Mutations in a minibinder against a DUF6197 family protein

The starting design is a helical minibinder of 92 residues that rests mainly by its fourth and fifth helices on the target, a DUF6197 family protein from Mycolicibacterium phlei. All structures and outcomes described here are computed predictions, untested by experiment.

Target sequence: MTMQIPSALQVLEAASEILSDPARWHQGNYYSDDGEAYCSIGAIKKACRDMGCPAYWRTHADDLLREVLMEMYPDLDVPDVDHVSIAAWNDAPERLHEEVVAVFEKARALAAERGM

Starting design: QEVEELVKAIKKSPEAAKKALKKFVRNVLKDPEYEEIREEAIKRLESSSVEGLMDVIDEVADYAYQNKIDLIKGLSHDVLDRIMRALKKLAQ

Binder helix 4 lies against target Trp57 and presents acidic side chains to target Lys45, Arg49 and Arg58. Helix 5 runs from the target loop around Tyr30, past target Ile86 and Arg66, to the target's acidic Asp62, Asp63 and Asp82. Each round alters the parent, meaning the best design so far, and mutations always refer to the binder.

1. E51G removes a helix 4 side chain that only grazes target Arg58. The mutation is predicted to be harmless but brings no gain, so the starting design remains the parent. Gly51 has marginal contact with target Trp57 and Arg58, and the glutamate probably contributes little in this design.

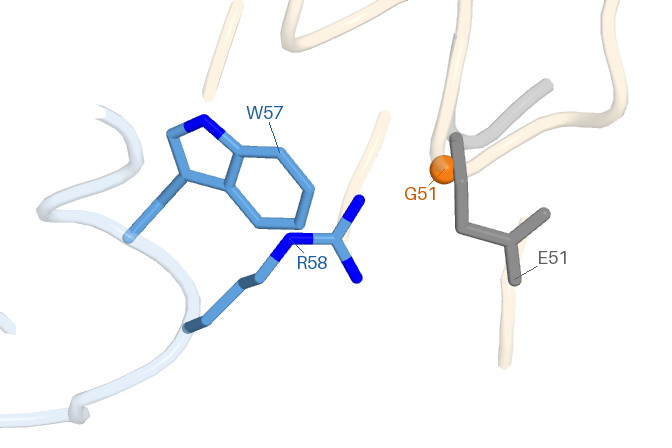
E51G beside target Trp57 and Arg58, with the old side chain in gray, the new residue in orange and target residues in blue. Only one of the repeated predictions is pictured each time, with dashes for its possible hydrogen bonds; the text follows the consensus of the predictions, so the two can differ.

2. Y65E replaces a helix 4 tyrosine lying along target Asn29, Tyr30 and Tyr31, and R85N replaces a helix 5 arginine touching target Arg66, Asp82 and His83. The score is essentially unchanged, and the parent stays. Glu65 hydrogen-bonds to the backbone of target Tyr30 and Tyr31, while Asn85 keeps a bond to the backbone of target Asp82 without bringing positive charge near Arg66. Gains and losses may cancel.

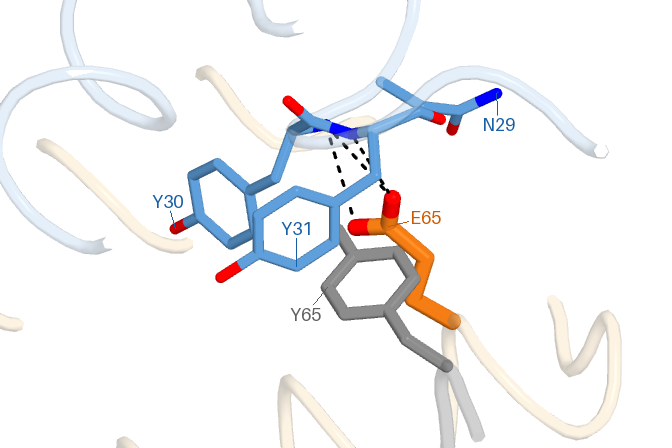
Y65E with target Asn29, Tyr30 and Tyr31.

3. K68Y alters a loop lysine that hydrogen-bonds to the backbone of target Asp33, and R82L alters a helix 5 arginine with no lasting target contact. The calculation disfavors the pair, which is dropped. Tyr68 merely brushes Asp33, and Leu82 finds no partner. The lost bond or a newly exposed hydrophobic side chain could be responsible.

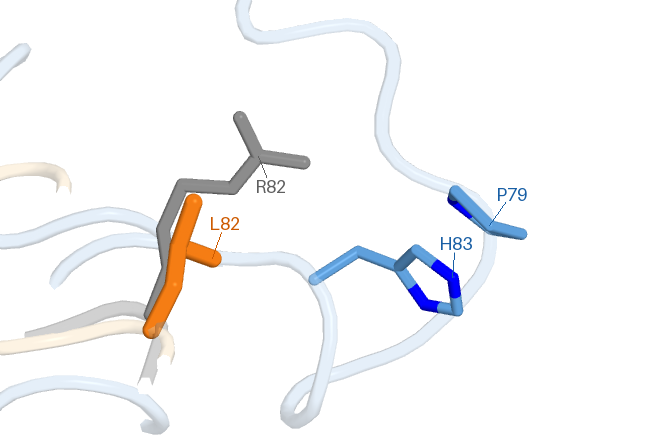
R82L with target Pro79 and His83.

4. D81E lengthens a helix 5 aspartate that touches target Ile41, pairs with target Arg66 and hydrogen-bonds to the backbone of target Ile86. The modelled interface improves, and this variant becomes the parent. Glu81 keeps the salt bridge, lies against target Arg66, Ser85 and Ile86, and bonds to the backbone of target Ala87 as well as Ile86. The extra methylene probably lets the carboxylate reach these backbone amides more easily.

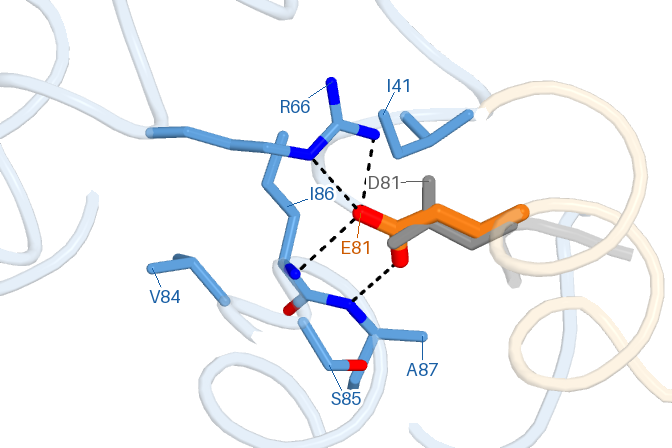
D81E among target Ile41, Arg66, Val84, Ser85, Ile86 and Ala87.

5. E81F puts an aromatic ring in place of the glutamate that links target Arg66 with the Ile86 and Ala87 backbone. The variant is inferior by the score and is not kept. Phe81 fits against target Ile41, Arg66, Ser85 and Ile86 but loses the salt bridge and hydrogen bonds, suggesting that filling this site cannot substitute for satisfying its polar groups.

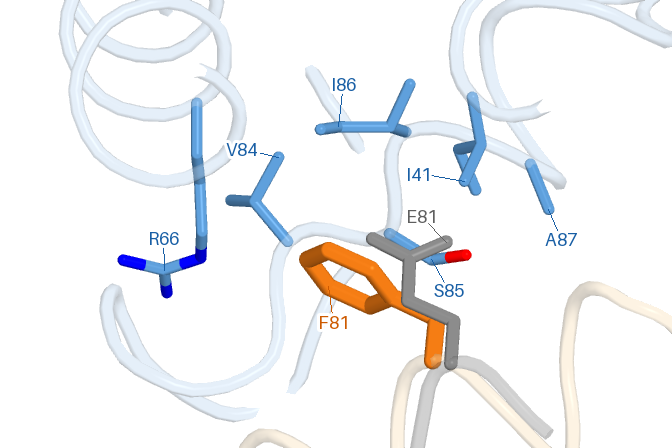
E81F among target Ile41, Arg66, Val84, Ser85, Ile86 and Ala87.

6. D58R reverses the charge of a helix 4 aspartate paired with target Lys45. The modelled interface deteriorates sharply, and the parent is retained. Binder Arg58 settles on no target residue. The likely cause is that attraction gives way to repulsion beside the basic patch formed by target Lys45 and Arg49.

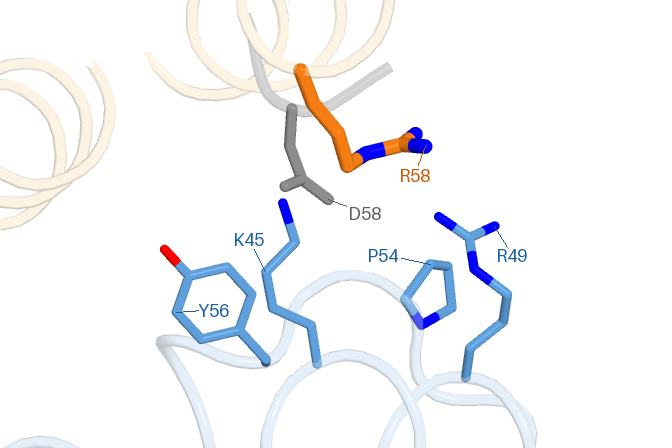
D58R with target Lys45, Arg49, Pro54 and Tyr56.

7. E81D shortens the glutamate held by target Arg66, Ser85, Ile86 and Ala87, while R85A truncates an arginine touching target Arg66 and the Val84 backbone. Together they are predicted to be harmful, and neither is kept. Asp81 retains the polar bonds but loses the glutamate's packing. Ala85 touches target Asp82, whose salt bridge with binder Lys89 disappears. Undoing round 4 may be explanation enough, so the effect of alanine is unresolved.

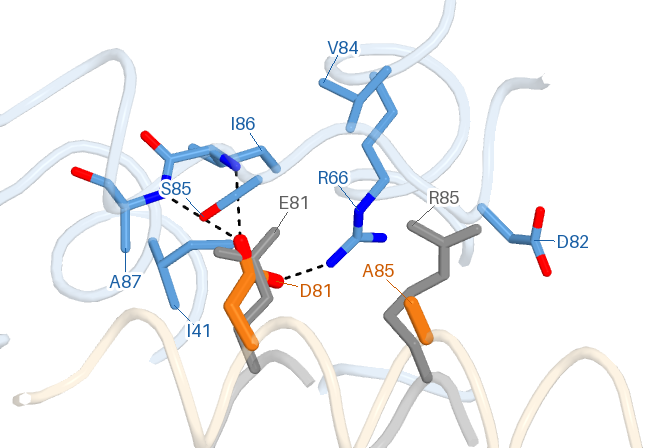
E81D and R85A with target Ile41, Arg66, Asp82 and Val84 through Ala87.

8. D70N changes a loop residue that does not engage the target. It comes with H77Y, at a helix 5 histidine that nests among target Gly28, Asn29, Tyr30, Cys39 and Ala87 and hydrogen-bonds to target Asp91. This combination is disfavored by the calculation and set aside. Asn70 stays unengaged. Tyr77 keeps the histidine's partners and adds target Ile41, but binder Leu80 loses its hold on Tyr30. The larger ring may crowd the site, although its effect is not isolated.

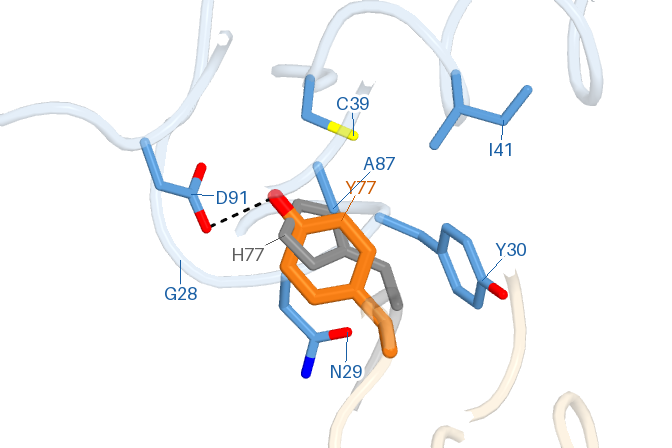
H77Y among target Gly28, Asn29, Tyr30, Cys39, Ile41, Ala87 and Asp91.

9. L75H replaces a loop leucine with no persistent target contact, and M84F replaces a helix 5 methionine resting on target Trp57. By the score the result is inferior, so the parent stands. Phe84 touches target Tyr56 as well as Trp57, and His75 has no target partner. These contacts do not explain the decline; losing the leucine might unsettle the binder's own fold.

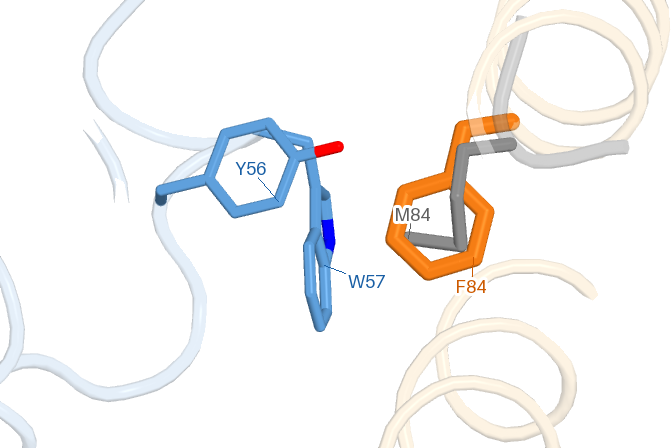
M84F with target Tyr56 and Trp57.

10. Q66Y changes a helix 4 glutamine that makes no regular contact with the target, and L80P changes a leucine lying on target Tyr30. The pair is predicted to be harmful and is discarded. Tyr66 reaches target Tyr31, but Pro80 scarcely meets Tyr30. Proline is the more plausible cause, since it removes hydrophobic contact and can distort helix 5.

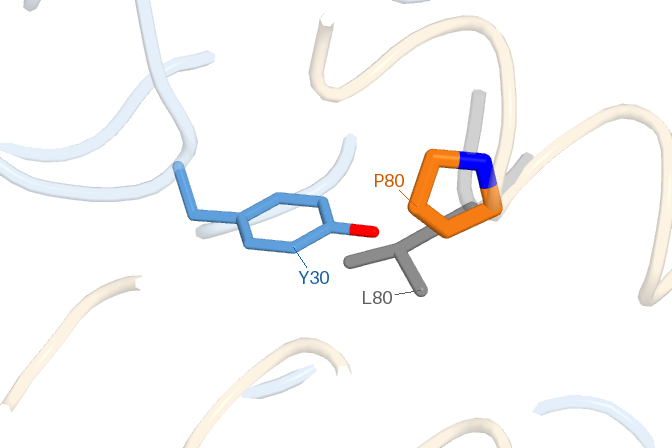
L80P beside target Tyr30.

11. M54L exchanges a helix 4 methionine that sits on target Trp57, and D70S replaces the unengaged loop aspartate. The calculation favors this variant, and both mutations pass into the parent. Leu54 still sits on Trp57, and Ser70 remains free of the target. Nearby, binder Glu51 now touches Trp57, while binder Asp55 hydrogen-bonds to it and pairs with target Arg58. The less flexible leucine may seat this part of the helix better, though D70S could also contribute.

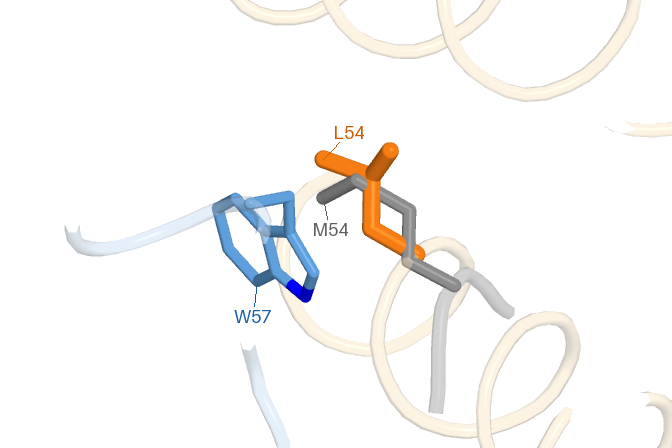
M54L beside target Trp57.

12. S13G alters a loop serine outside the contact surface, and R85V replaces the arginine that leans on target Arg66 and bonds to the backbone of target Asp82. The design is superior by the score and becomes the parent. Val85 rests against target His83, Gly13 adds no contact, and binder Lys68 and Asp78 lose hydrogen bonds to the target. Relief of repulsion from Arg66 may help, but the Asn85 and Ala85 variants also removed that charge without a net gain. Valine's fit or the accompanying mutations may make the difference.

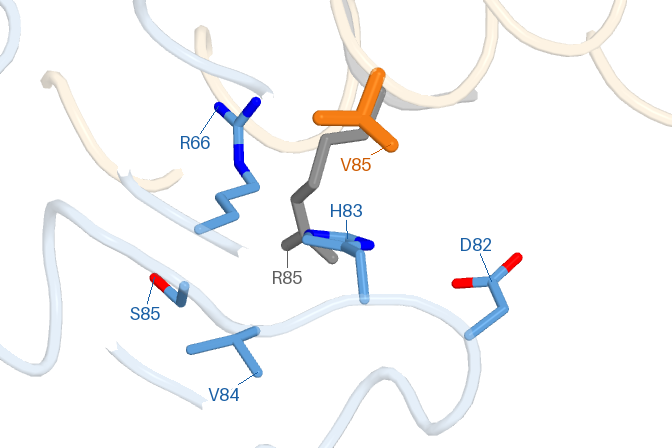
R85V with target Arg66, Asp82, His83, Val84 and Ser85.

13. E4K reverses the charge of a helix 1 glutamate that lacks a target partner. The calculation is indifferent, and the mutation is not adopted. Lys4 forms a salt bridge with target Asp80, and binder Asp62 gains a hydrogen bond to target Tyr31. An ion pair at the rim, where water competes, probably adds little.

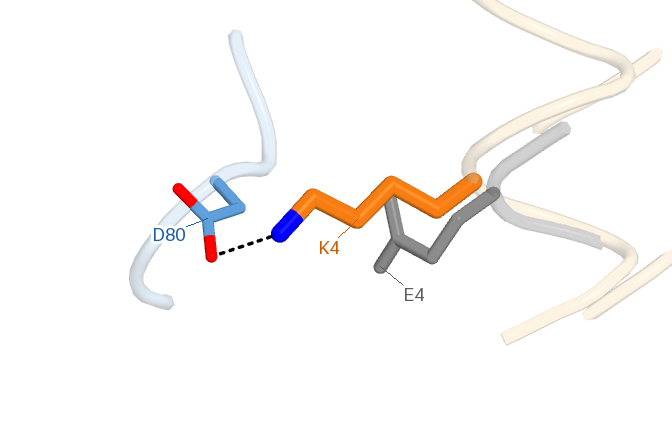
E4K beside target Asp80.

14. L75D replaces the loop leucine, which now grazes target Asn29, and K89I replaces a helix 5 lysine that engages both the carboxylate and backbone of target Asp82. The modelled interface deteriorates, leaving the parent in place. Asp75 only skims target Gly28, as Ile89 does target Asp82 and His83, and binder Tyr65 loses its bond to Asn29. Either the lost salt bridge or a disturbed binder loop could account for the result.

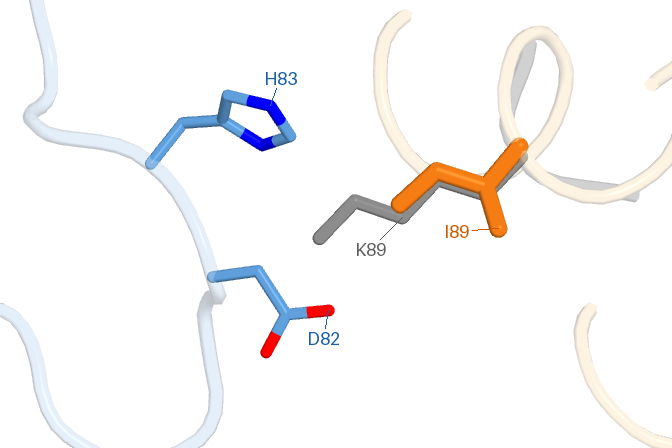
K89I with target Asp82 and His83.

15. D62Q neutralizes a helix 4 aspartate paired with target Lys45 and Arg49, while H77I replaces the nested histidine, now bonded to target Asn29 and Asp91. The calculation strongly disfavors the pair, and it is dropped. Gln62 makes only glancing contacts. Ile77 still touches target Asn29, Tyr30 and Ala87, but loses Gly28, Cys39 and the hydrogen bonds. Both sites give up polar interactions, so both may share in the decline.

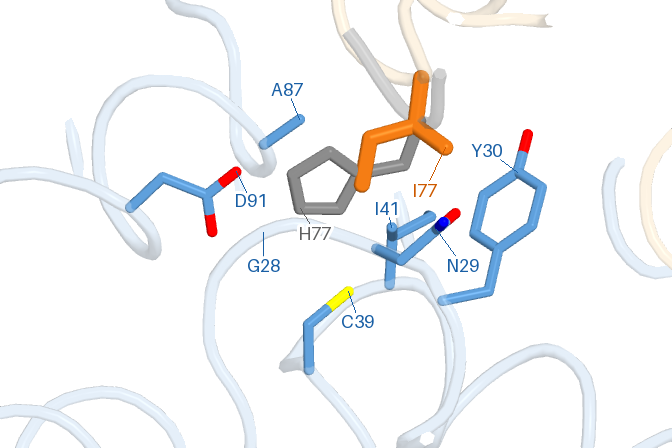
H77I among target Gly28, Asn29, Tyr30, Cys39, Ile41, Ala87 and Asp91.

16. Q66K places a positive charge at the helix 4 glutamine that has no regular target partner. It is predicted to be harmless, without benefit, and the parent is unchanged. Lys66 likewise stays clear of the target, consistent with a position that faces solvent.

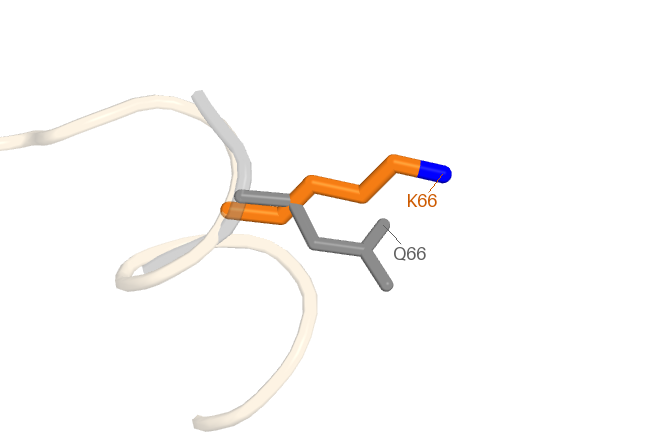
Q66K, with no target residue near enough to draw.

17. E51Y replaces a glutamate that now lies on target Trp57 and pairs with target Arg58, and K89S shortens the lysine paired with target Asp82. The variant is inferior by the score and is not kept. Tyr51 hardly reaches Trp57 or Arg58, and Ser89 loses touch with the target. The missing salt bridges are the likely cause, though their shares cannot be separated.

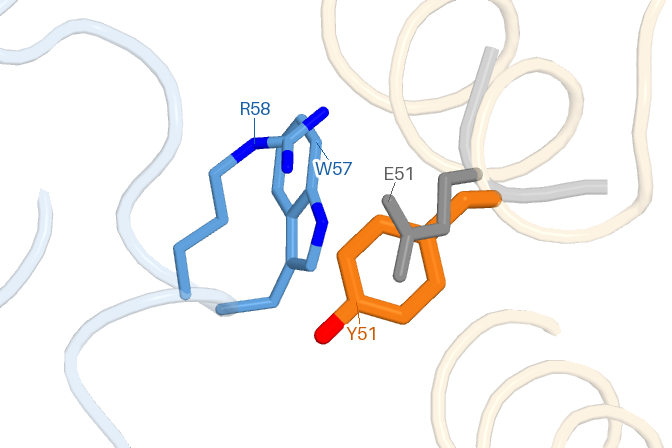
E51Y beside target Trp57 and Arg58.

The best design is the parent established in round 12, carrying S13G, M54L, D70S, D81E and R85V. It is far superior to the starting design by the score, and its interface is predicted with confidence.

Final design: QEVEELVKAIKKGPEAAKKALKKFVRNVLKDPEYEEIREEAIKRLESSSVEGLLDVIDEVADYAYQNKISLIKGLSHDVLERIMVALKKLAQ

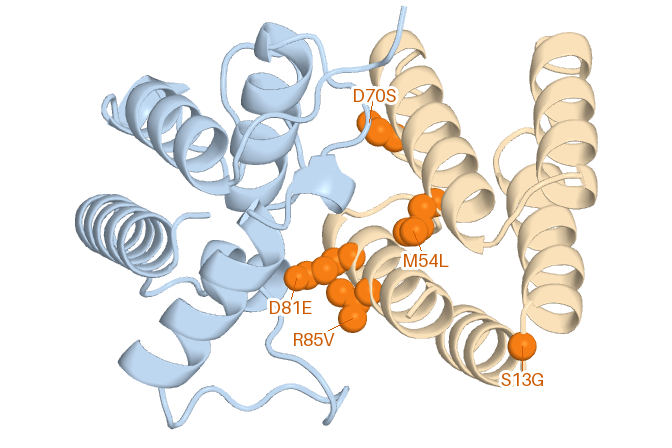
The final complex, with the target in pale blue, the binder in pale orange and side chains that differ from the start as orange spheres.

On binder helix 4, the predictions favor acidic side chains facing the target's basic residues: Asp58 and Asp62 toward the target's Lys45 and Arg49 patch, and Glu51 and Asp55 toward target Arg58. Aliphatic binder residues, Leu54 and Met84, cover target Trp57. Binder Tyr65 lies along the target's Tyr30 loop, although a variant with glutamate there is tolerated.

On helix 5, the clearest preference is for glutamate at 81, which pairs with target Arg66 and reaches the Ile86 and Ala87 backbone, and is favored over both aspartate and phenylalanine. Paired mutations give less certain support to binder His77 bonded to target Asp91, Leu80 on target Tyr30, a compact, uncharged Val85 beside target His83, and Lys89 paired with target Asp82.

The predictions argue most directly against positive charge at binder position 58 and a nonpolar ring at 81. More tentatively, they disfavor neutralizing positions 62 or 89, replacing His77, making Leu75 polar and placing proline within helix 5. Added contacts alone are not reliably favored; the preferred side chains match the charge, hydrogen-bonding groups and space that the target offers.